Nanobody substitutions against a Sphingomonas DUF1318 protein

The target was a DUF1318 domain-containing protein from Sphingomonas.

Target sequence: MIRWAGLLLAAVAGAAVAQGAYFDARAAGQVGERFDGYLGYTQVQPSPRARAQTETINIRRRALYSDLAQRRGASPSEVGITAGCTLLGRVAVGESYMLADGQWRRRSAGQPAPVPDYCTGG

Starting nanobody, numbered sequentially: QLQLVESGGGLVQAGGSMRLSCAASGSISFIIMGWHRQAPGKQRELVAAILGSGTWYDDSVKGRFTISRDNTKNTVYLQMNSLKVEDTAVYYCARLLDPRDFEFYWGQGTQVTVSS

The two are predicted to dock like this:
Amino acid sequence: MIRWAGLLLAAVAGAAVAQGAYFDARAAGQVGERFDGYLGYTQVQPSPRARAQTETINIRRRALYSDLAQRRGASPSEVGITAGCTLLGRVAVGESYMLADGQWRRRSAGQPAPVPDYCTGG
Amino acid sequence: QLQLVESGGGLVQAGGSMRLSCAASGSISFIIMGWHRQAPGKQRELVAAILGSGTWYDDSVKGRFTISRDNTKNTVYLQMNSLKVEDTAVYYCARLLDPRDFEFYWGQGTQVTVSS
């Protein structure tokens, strides 16, 4: 019986680490969504924590895009650009994003989510 | 169905330049257009894409290749400069994966051969 408590404690510790890694840099606009489906930095020297959080997500995304691309006979880059359409739709007010012009912007209050016209087919 | 016809390929010496063209049978104004390439025995790779007023390039061609389009002519271009032997491939104009529709639309391809 007590061995289940050890597993629950490890799961809680894992959850606490994930919650402690919650993405402050993204909420602060220091990391944002790129149109190609990856997170990027809005600052020249991001903190070590922001880099670790961003790299973890981008590694997972790269693996996902590669797997989907293989199943569809596409390239991972095509899948990333397509996923970017969905991810840009989830950019919250105050968060940063970069469209295909390479310019970083922040979503302002009253602005709709920054989904480009090519994502909806016009 | 969108039909795509590539032209402009051929033989070129390393360091040279070449411009590819892709004529589309319909409007390309609100879709993602791209150029892929496939060398013998290799997987097809996306080389460049044009997305609204912006662009995307694979790292292997950044600074050497430029994608553009003329929406009034329904034509996409790939300007290739400083060509290398490893750029040798069949180049395909394509509509990239549409999130609303899972079909791919390809041209027949045009051969680019870069000699040393």
């Amino acid at each position: 019986m007590i061995r289940w408590a050890g597993l629950l404690l490890a799961a809680v510790a894992g959850a606490a680490v994930a919650q402690g890694a919650y993405f402050d840099a993204r909420a602060a606009g220091q990391v944002g969504e790129r149109f190609d489906g990856y997170l990027g930095y809005t600052q020249v020297q991001p903190s070590p924590r922001a880099r670790a959080q961003t790299e973890t997500i981008n590694i997972r995304r790269r693996a996902l895009y590669s797997d989907l691309a293989q199943r569809r006979g596409a390239s991972p880059s095509e899948v990333g650009i397509t996923a970017g359409c969905t991810l840009l739709g989830r950019v919250a007010v105050g968060e940063s994003y970069m469209l295909a012009d390479g310019q970083w912007r922040r979503r302002s209050a009253g602005q709709p989510a920054p989904v480009p016209d090519y994502c909806t087919g016009g | 169905q969108l039909q795509l016809v590539e032209s402009g390929g051929g033989l070129v010496q390393a360091g040279g330049s070449m411009r590819l063209s892709c004529a589309a049978s319909g409007s390309i104004s609100f879709i993602i257009m791209g150029w892929h390439r496939q060398a013998p025995g290799k997987q097809r790779e996306l080389v460049a894409a044009i997305l609204g007023s912006g662009t995307w390039y694979d790292d292997s061609v950044k600074g050497r290749f430029t994608i553009s389009r003329d929406n009034t002519k329904n034509t996409v271009y790939l300007q290739m400069n400083s060509l290398k032997v490893e750029d040798t491939a069949v180049y395909y104009c394509a509509r990239l994966l549409d999130p609303r529709d899972f079909e791919f639309y390809w041209g027949q391809g045009t051969q680019v051969t870069v000699s040393s």

All structures and binding effects here were predicted, and experiments might show otherwise.

Mutant 1. L97I altered a CDR3 leucine that lay against target Thr82. Per the model, it probably left affinity about the same. Ile97 kept that contact and also reached target Glu78, suggesting that either isomer fitted. The parent sequence was retained.

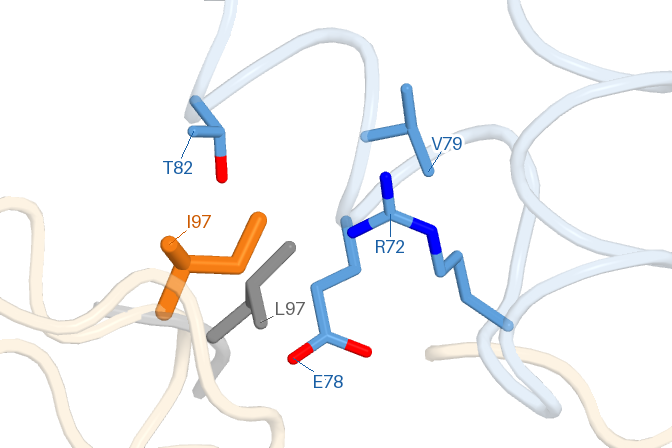
L97I beside target Glu78 and Thr82, with the old side chain gray, the new one orange and target residues blue. Throughout, dashed lines are the polar contacts of just the one model drawn; a bond that most other predictions lack is treated as absent in the text.

Mutant 2. G52D replaced a CDR2 glycine that grazed target Tyr118. Relative to the parent sequence, it weakened the predicted association and was dropped. The mutant could not be placed reliably; perhaps the site lacked room for a carboxylate and its surrounding water.

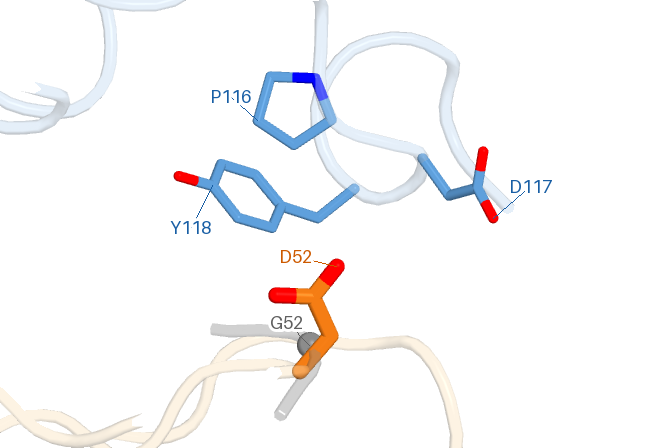
G52D near target Pro116, Asp117 and Tyr118.

Mutant 3. I32G removed a CDR1 side chain that rested on target Tyr118. Incorporating it was predicted to boost affinity greatly, and this mutant became the parent sequence. Gly32 only brushed the tyrosine, but binder Leu97 gained contact with target Ile81 and Tyr118, while binder Phe30 left target Gly122. The isoleucine had probably obstructed the approach of CDR3 to this hydrophobic surface.

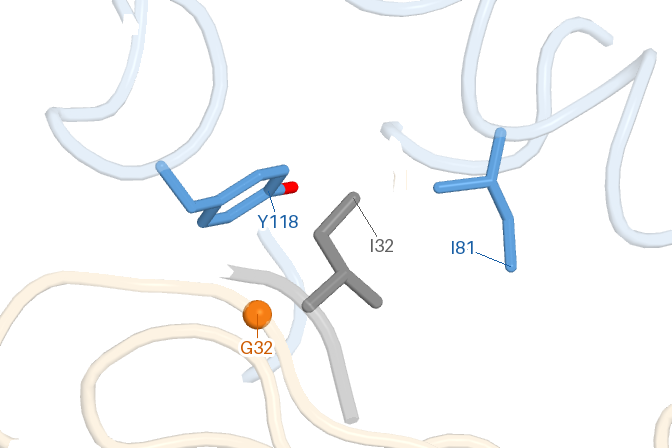
I32G beside target Ile81 and Tyr118.

Mutant 4. I31T+L51I changed binder Ile31, which skimmed target Tyr118, and CDR2 Leu51, which nestled among target Phe35, Ile81, Ala100 and Tyr118. With both introduced, computed affinity fell sharply, and neither was kept. No dependable pose emerged. Branching closer to the backbone may have spoiled the fit at position 51, although the substitutions were not tested separately.

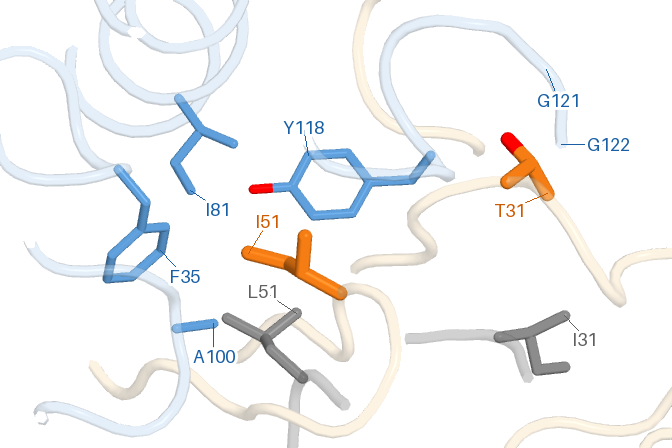
I31T+L51I with target Phe35, Ile81, Ala100 and Tyr118.

Mutant 5. G54L enlarged a CDR2 glycine in marginal contact with target Ala100 and Asp101. The model's verdict was greatly reduced binding, so the parent sequence stood. Leu54 lay against both residues, and contacts appeared elsewhere, but binder Leu51 and Trp56 lost target Ile81, and binder Thr55 lost its backbone hydrogen bond to target Ala100. The added bulk seemingly levered CDR2 out of position.

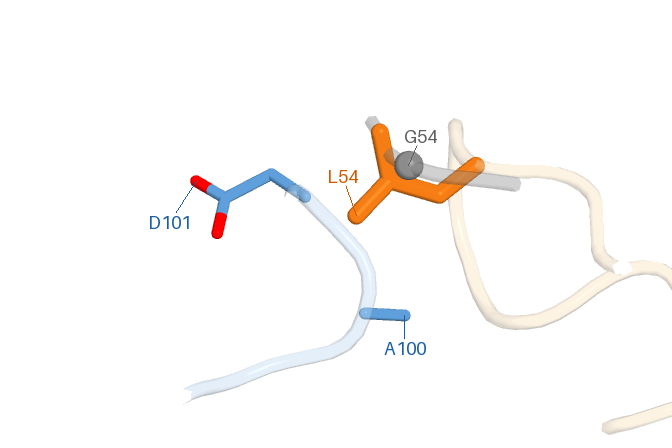
G54L beside target Ala100 and Asp101.

Mutant 6. L51K put lysine in place of the leucine surrounded by target Phe35, Ile81, Ala100 and Tyr118. Carrying it, the binder was severely impaired in predicted binding relative to the parent sequence, and it was discarded. Its pose was uncertain, but burying a charge among nonpolar groups would probably be costly.

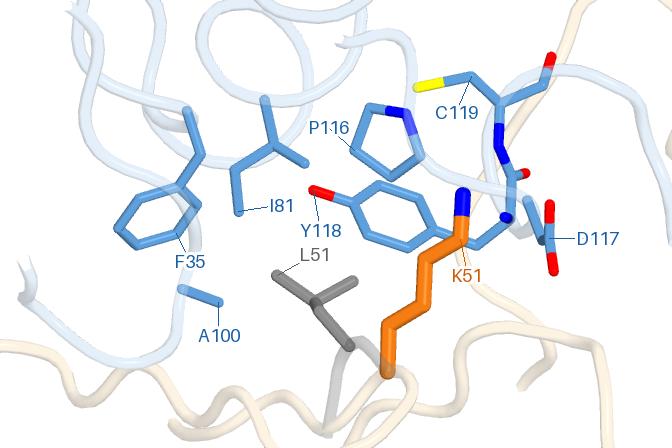
L51K, overlaid on the earlier pose, among target Phe35, Ile81, Ala100 and Tyr118.

Mutant 7. L51V+L97Q shortened the same leucine and replaced binder Leu97, which touched target Ile81, Thr82 and Tyr118. According to the model, the pair probably lowered affinity substantially, and it was set aside. Val51 retained only target Phe35 and Tyr118. Gln97 held only target Thr82, adding a backbone hydrogen bond, while binder Pro99 met target Thr82 and Cys85. These gains apparently could not repay the lost hydrophobic contact.

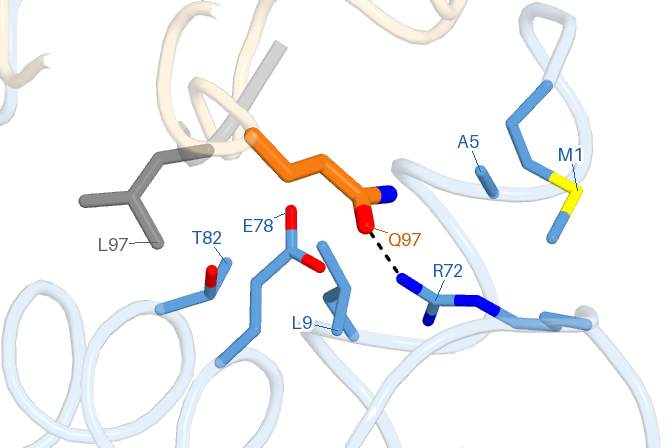
L97Q near target Glu78 and Thr82, with the old binder overlaid on the new pose.

Mutant 8. L97I+F104N changed the leucine lying on target Ile81, Thr82 and Tyr118, and a CDR3 phenylalanine that now lacked a stable partner. Compared with the parent sequence, the pair strengthened the modelled association and was carried forward. Ile97 added target Cys85 to the leucine's contacts, Asn104 hydrogen-bonded to target Glu78, and binder Phe30 regained target Gly122. Either better packing or the amide's pairing with a carboxylate could have contributed; L97I alone had been neutral, but before Gly32 was present.

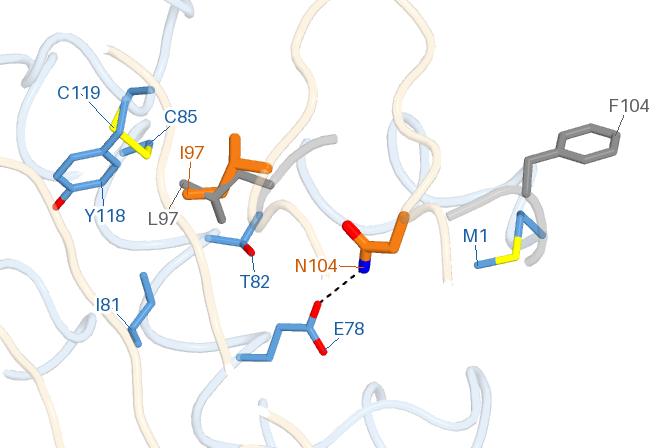
L97I+F104N with target Glu78, Ile81, Thr82, Cys85 and Tyr118, the old binder overlaid on the new pose.

Mutant 9. W56I+P99D replaced the CDR2 tryptophan covering target Phe35, Ser77 and Ile81, and the CDR3 proline touching target Thr120. Incorporating both was predicted to reduce affinity markedly, so they were rejected. No reliable complex was obtained. Losing the broad indole ring, or exchanging a rigid proline for an acid, could have been responsible.

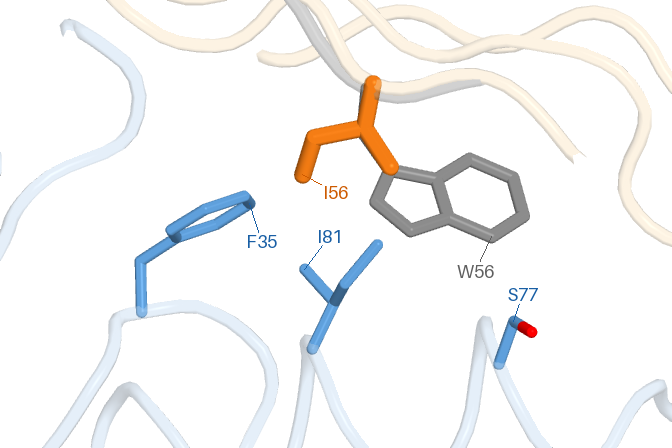
W56I, superimposed on the earlier pose, beside target Phe35, Ser77 and Ile81.

Mutant 10. T55I altered a CDR2 threonine that lightly touched target Phe35 and Ala100. With it introduced, predicted affinity fell, and threonine stayed. Ile55 formed a backbone hydrogen bond with target Ala100, binder Arg95 bonded to the backbone of target Gly121, and binder Phe30 lost target Gly122. These contacts did not clearly explain the decline.

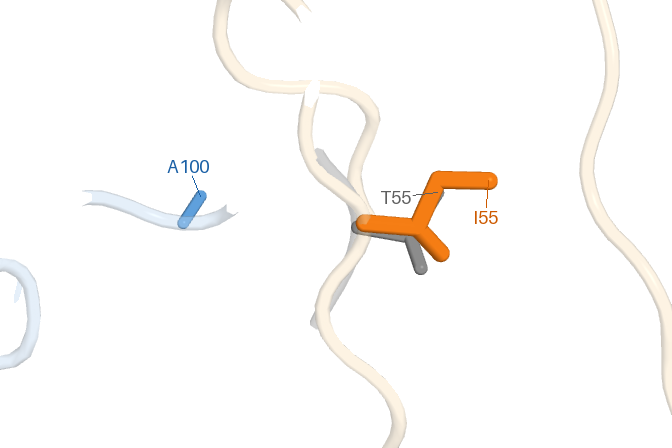
T55I beside target Ala100.

Mutant 11. G32M+P99M replaced the glycine bordering target Tyr118 and the proline against target Thr120. The computed verdict was much poorer binding, leaving the parent sequence in place. The binder's position was unresolved. Met32 may have restored the crowding inferred for isoleucine, though losing the proline could also have mattered.

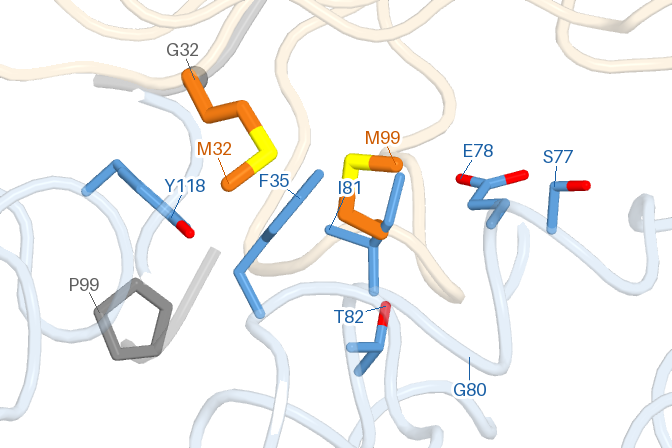
G32M+P99M, overlaid on the earlier pose, near target Ile81, Thr82 and Tyr118.

Mutant 12. I31L+E103K changed binder Ile31, which grazed target Tyr118 and Gly121, and CDR3 Glu103, which had no persistent contact. Carrying both, the binder was improved in predicted binding and became the parent sequence. Leu31 made the same faint contacts and Lys103 found no lasting partner, so the contacts offered no explanation. The charge reversal might have suited nearby target Glu78, but neither substitution was isolated.

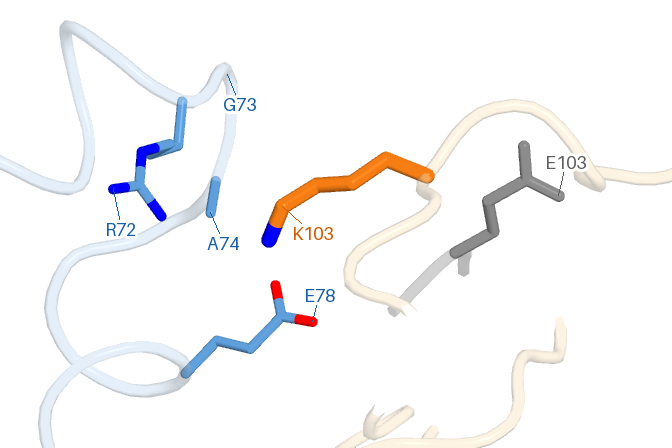
E103K near target Arg72, Ala74 and Glu78, with the old binder superimposed on the new pose.

Mutant 13. F30Y+G32T altered the CDR1 phenylalanine on target Gly122 and the glycine beside target Tyr118. Per the model, the pair probably lowered affinity greatly, and it was not retained. Thr32 pressed on the tyrosine, Tyr30 had no stable contact, and the pose shifted. Binder Leu46 and Ile97 lost target Glu78 and Thr82, respectively, while binder Phe102 met target Trp4. Even threonine may have been too large at position 32, although Tyr30 could have shared the blame.

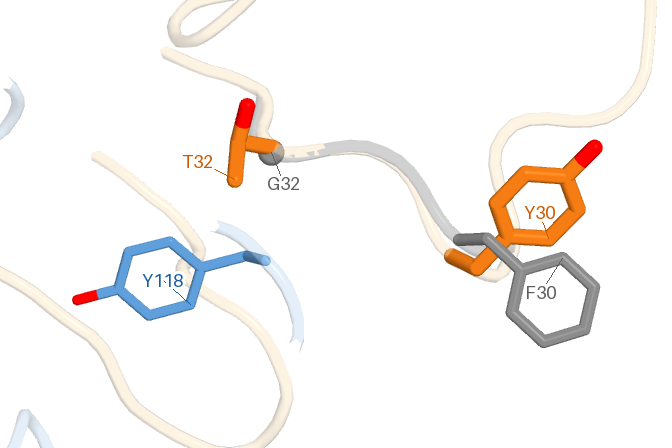
F30Y+G32T near target Tyr118, with the old binder overlaid on the new pose.

Mutant 14. G32L+G54R added side chains where binder Gly32 skirted target Tyr118 and binder Gly54 skirted target Ala100 and Asp101. Relative to the parent sequence, the pair greatly weakened the predicted association and was dropped. No trustworthy pose resulted. Crowding at either site was plausible, despite the acidic neighbour available to arginine.

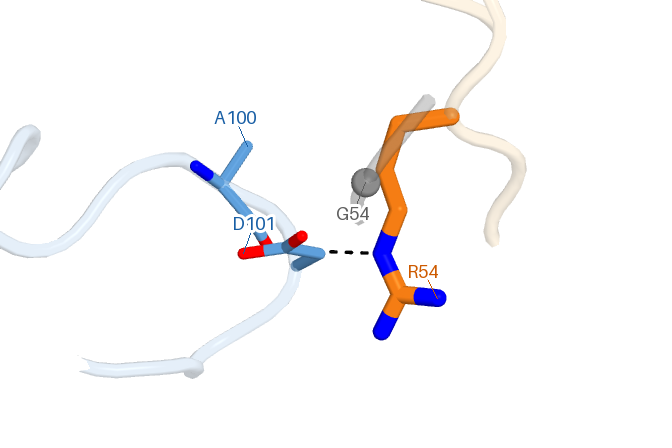
G54R beside target Ala100 and Asp101.

Mutant 15. I97W+K103V replaced the isoleucine contacting target Ile81, Thr82, Cys85 and Tyr118, and the lysine without a steady partner. Incorporating them was expected to reduce affinity steeply, and the parent sequence was kept. Trp97 touched only target Thr82, and Val103 remained unengaged. The indole was probably too bulky for the site, though removing the positive charge may also have counted.

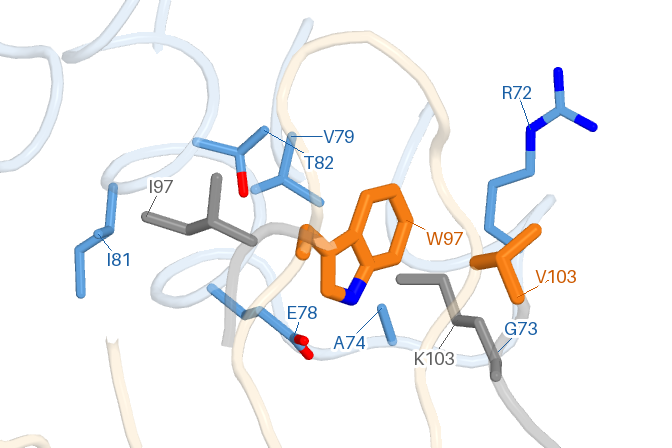
I97W+K103V with target Arg72, Glu78, Ile81 and Thr82.

Mutant 16. T55I was applied to the current parent sequence, whose Thr55 shared a backbone hydrogen bond with target Ala100. With it introduced, modelled affinity fell, and it was again discarded. Ile55 merely brushed the alanine. Since this substitution had gained the same bond in mutant 10 and still fared worse, the bond alone could not explain the preference for threonine.

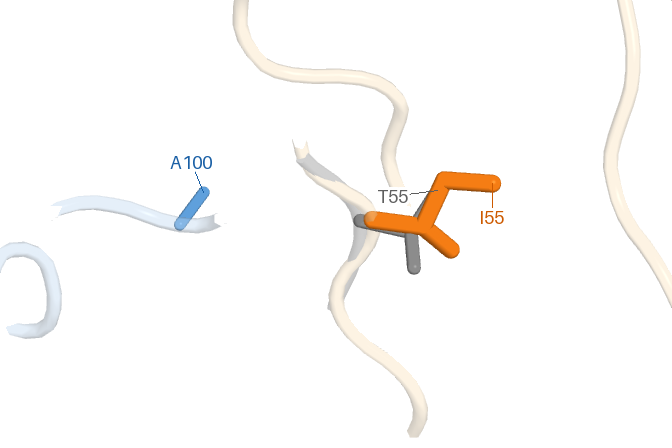
T55I next to target Ala100.

The best design was mutant 12, carrying I31L+I32G+L97I+E103K+F104N. It was predicted to bind far better than the starting nanobody, through a confidently modelled interface.

Final sequence: QLQLVESGGGLVQAGGSMRLSCAASGSISFLGMGWHRQAPGKQRELVAAILGSGTWYDDSVKGRFTISRDNTKNTVYLQMNSLKVEDTAVYYCARLIDPRDFKNYWGQGTQVTVSS

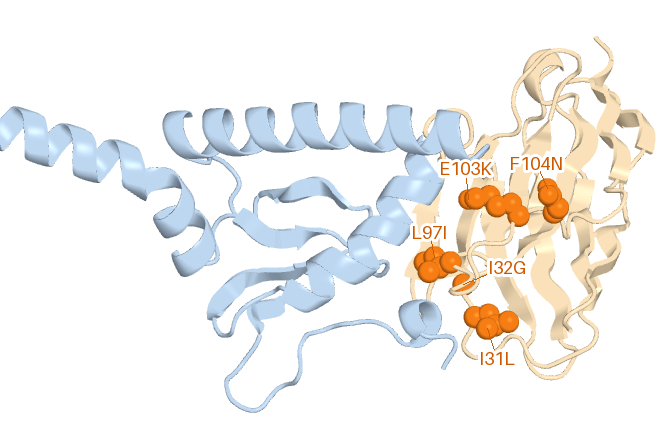
The final complex, with the target pale blue, the binder pale orange and side chains differing from the start as orange spheres.

The predictions favored a closely fitted hydrophobic surface over target Phe35, Ile81 and Tyr118, supplied by binder Leu51, Trp56 and Ile97. Position 51 did best with leucine, 56 with its large aromatic ring, and 97 with a medium aliphatic side chain, although much of this evidence came from paired substitutions. Around that core, binder Leu46 and Leu96 lay against target Glu78, binder Phe30 met target Gly122, and binder Thr55 bonded to the backbone of target Ala100. Binder Leu31, Lys103 and Asn104 arrived in favorable pairs but made no firm contact in the final complex.

The predictions also favored leaving space, with glycine at binder positions 32, 52 and 54. They disfavored added bulk at those sites, lysine at 51 and isoleucine at 55, along with pairs that placed glutamine or tryptophan at 97 or removed the binder's Pro99.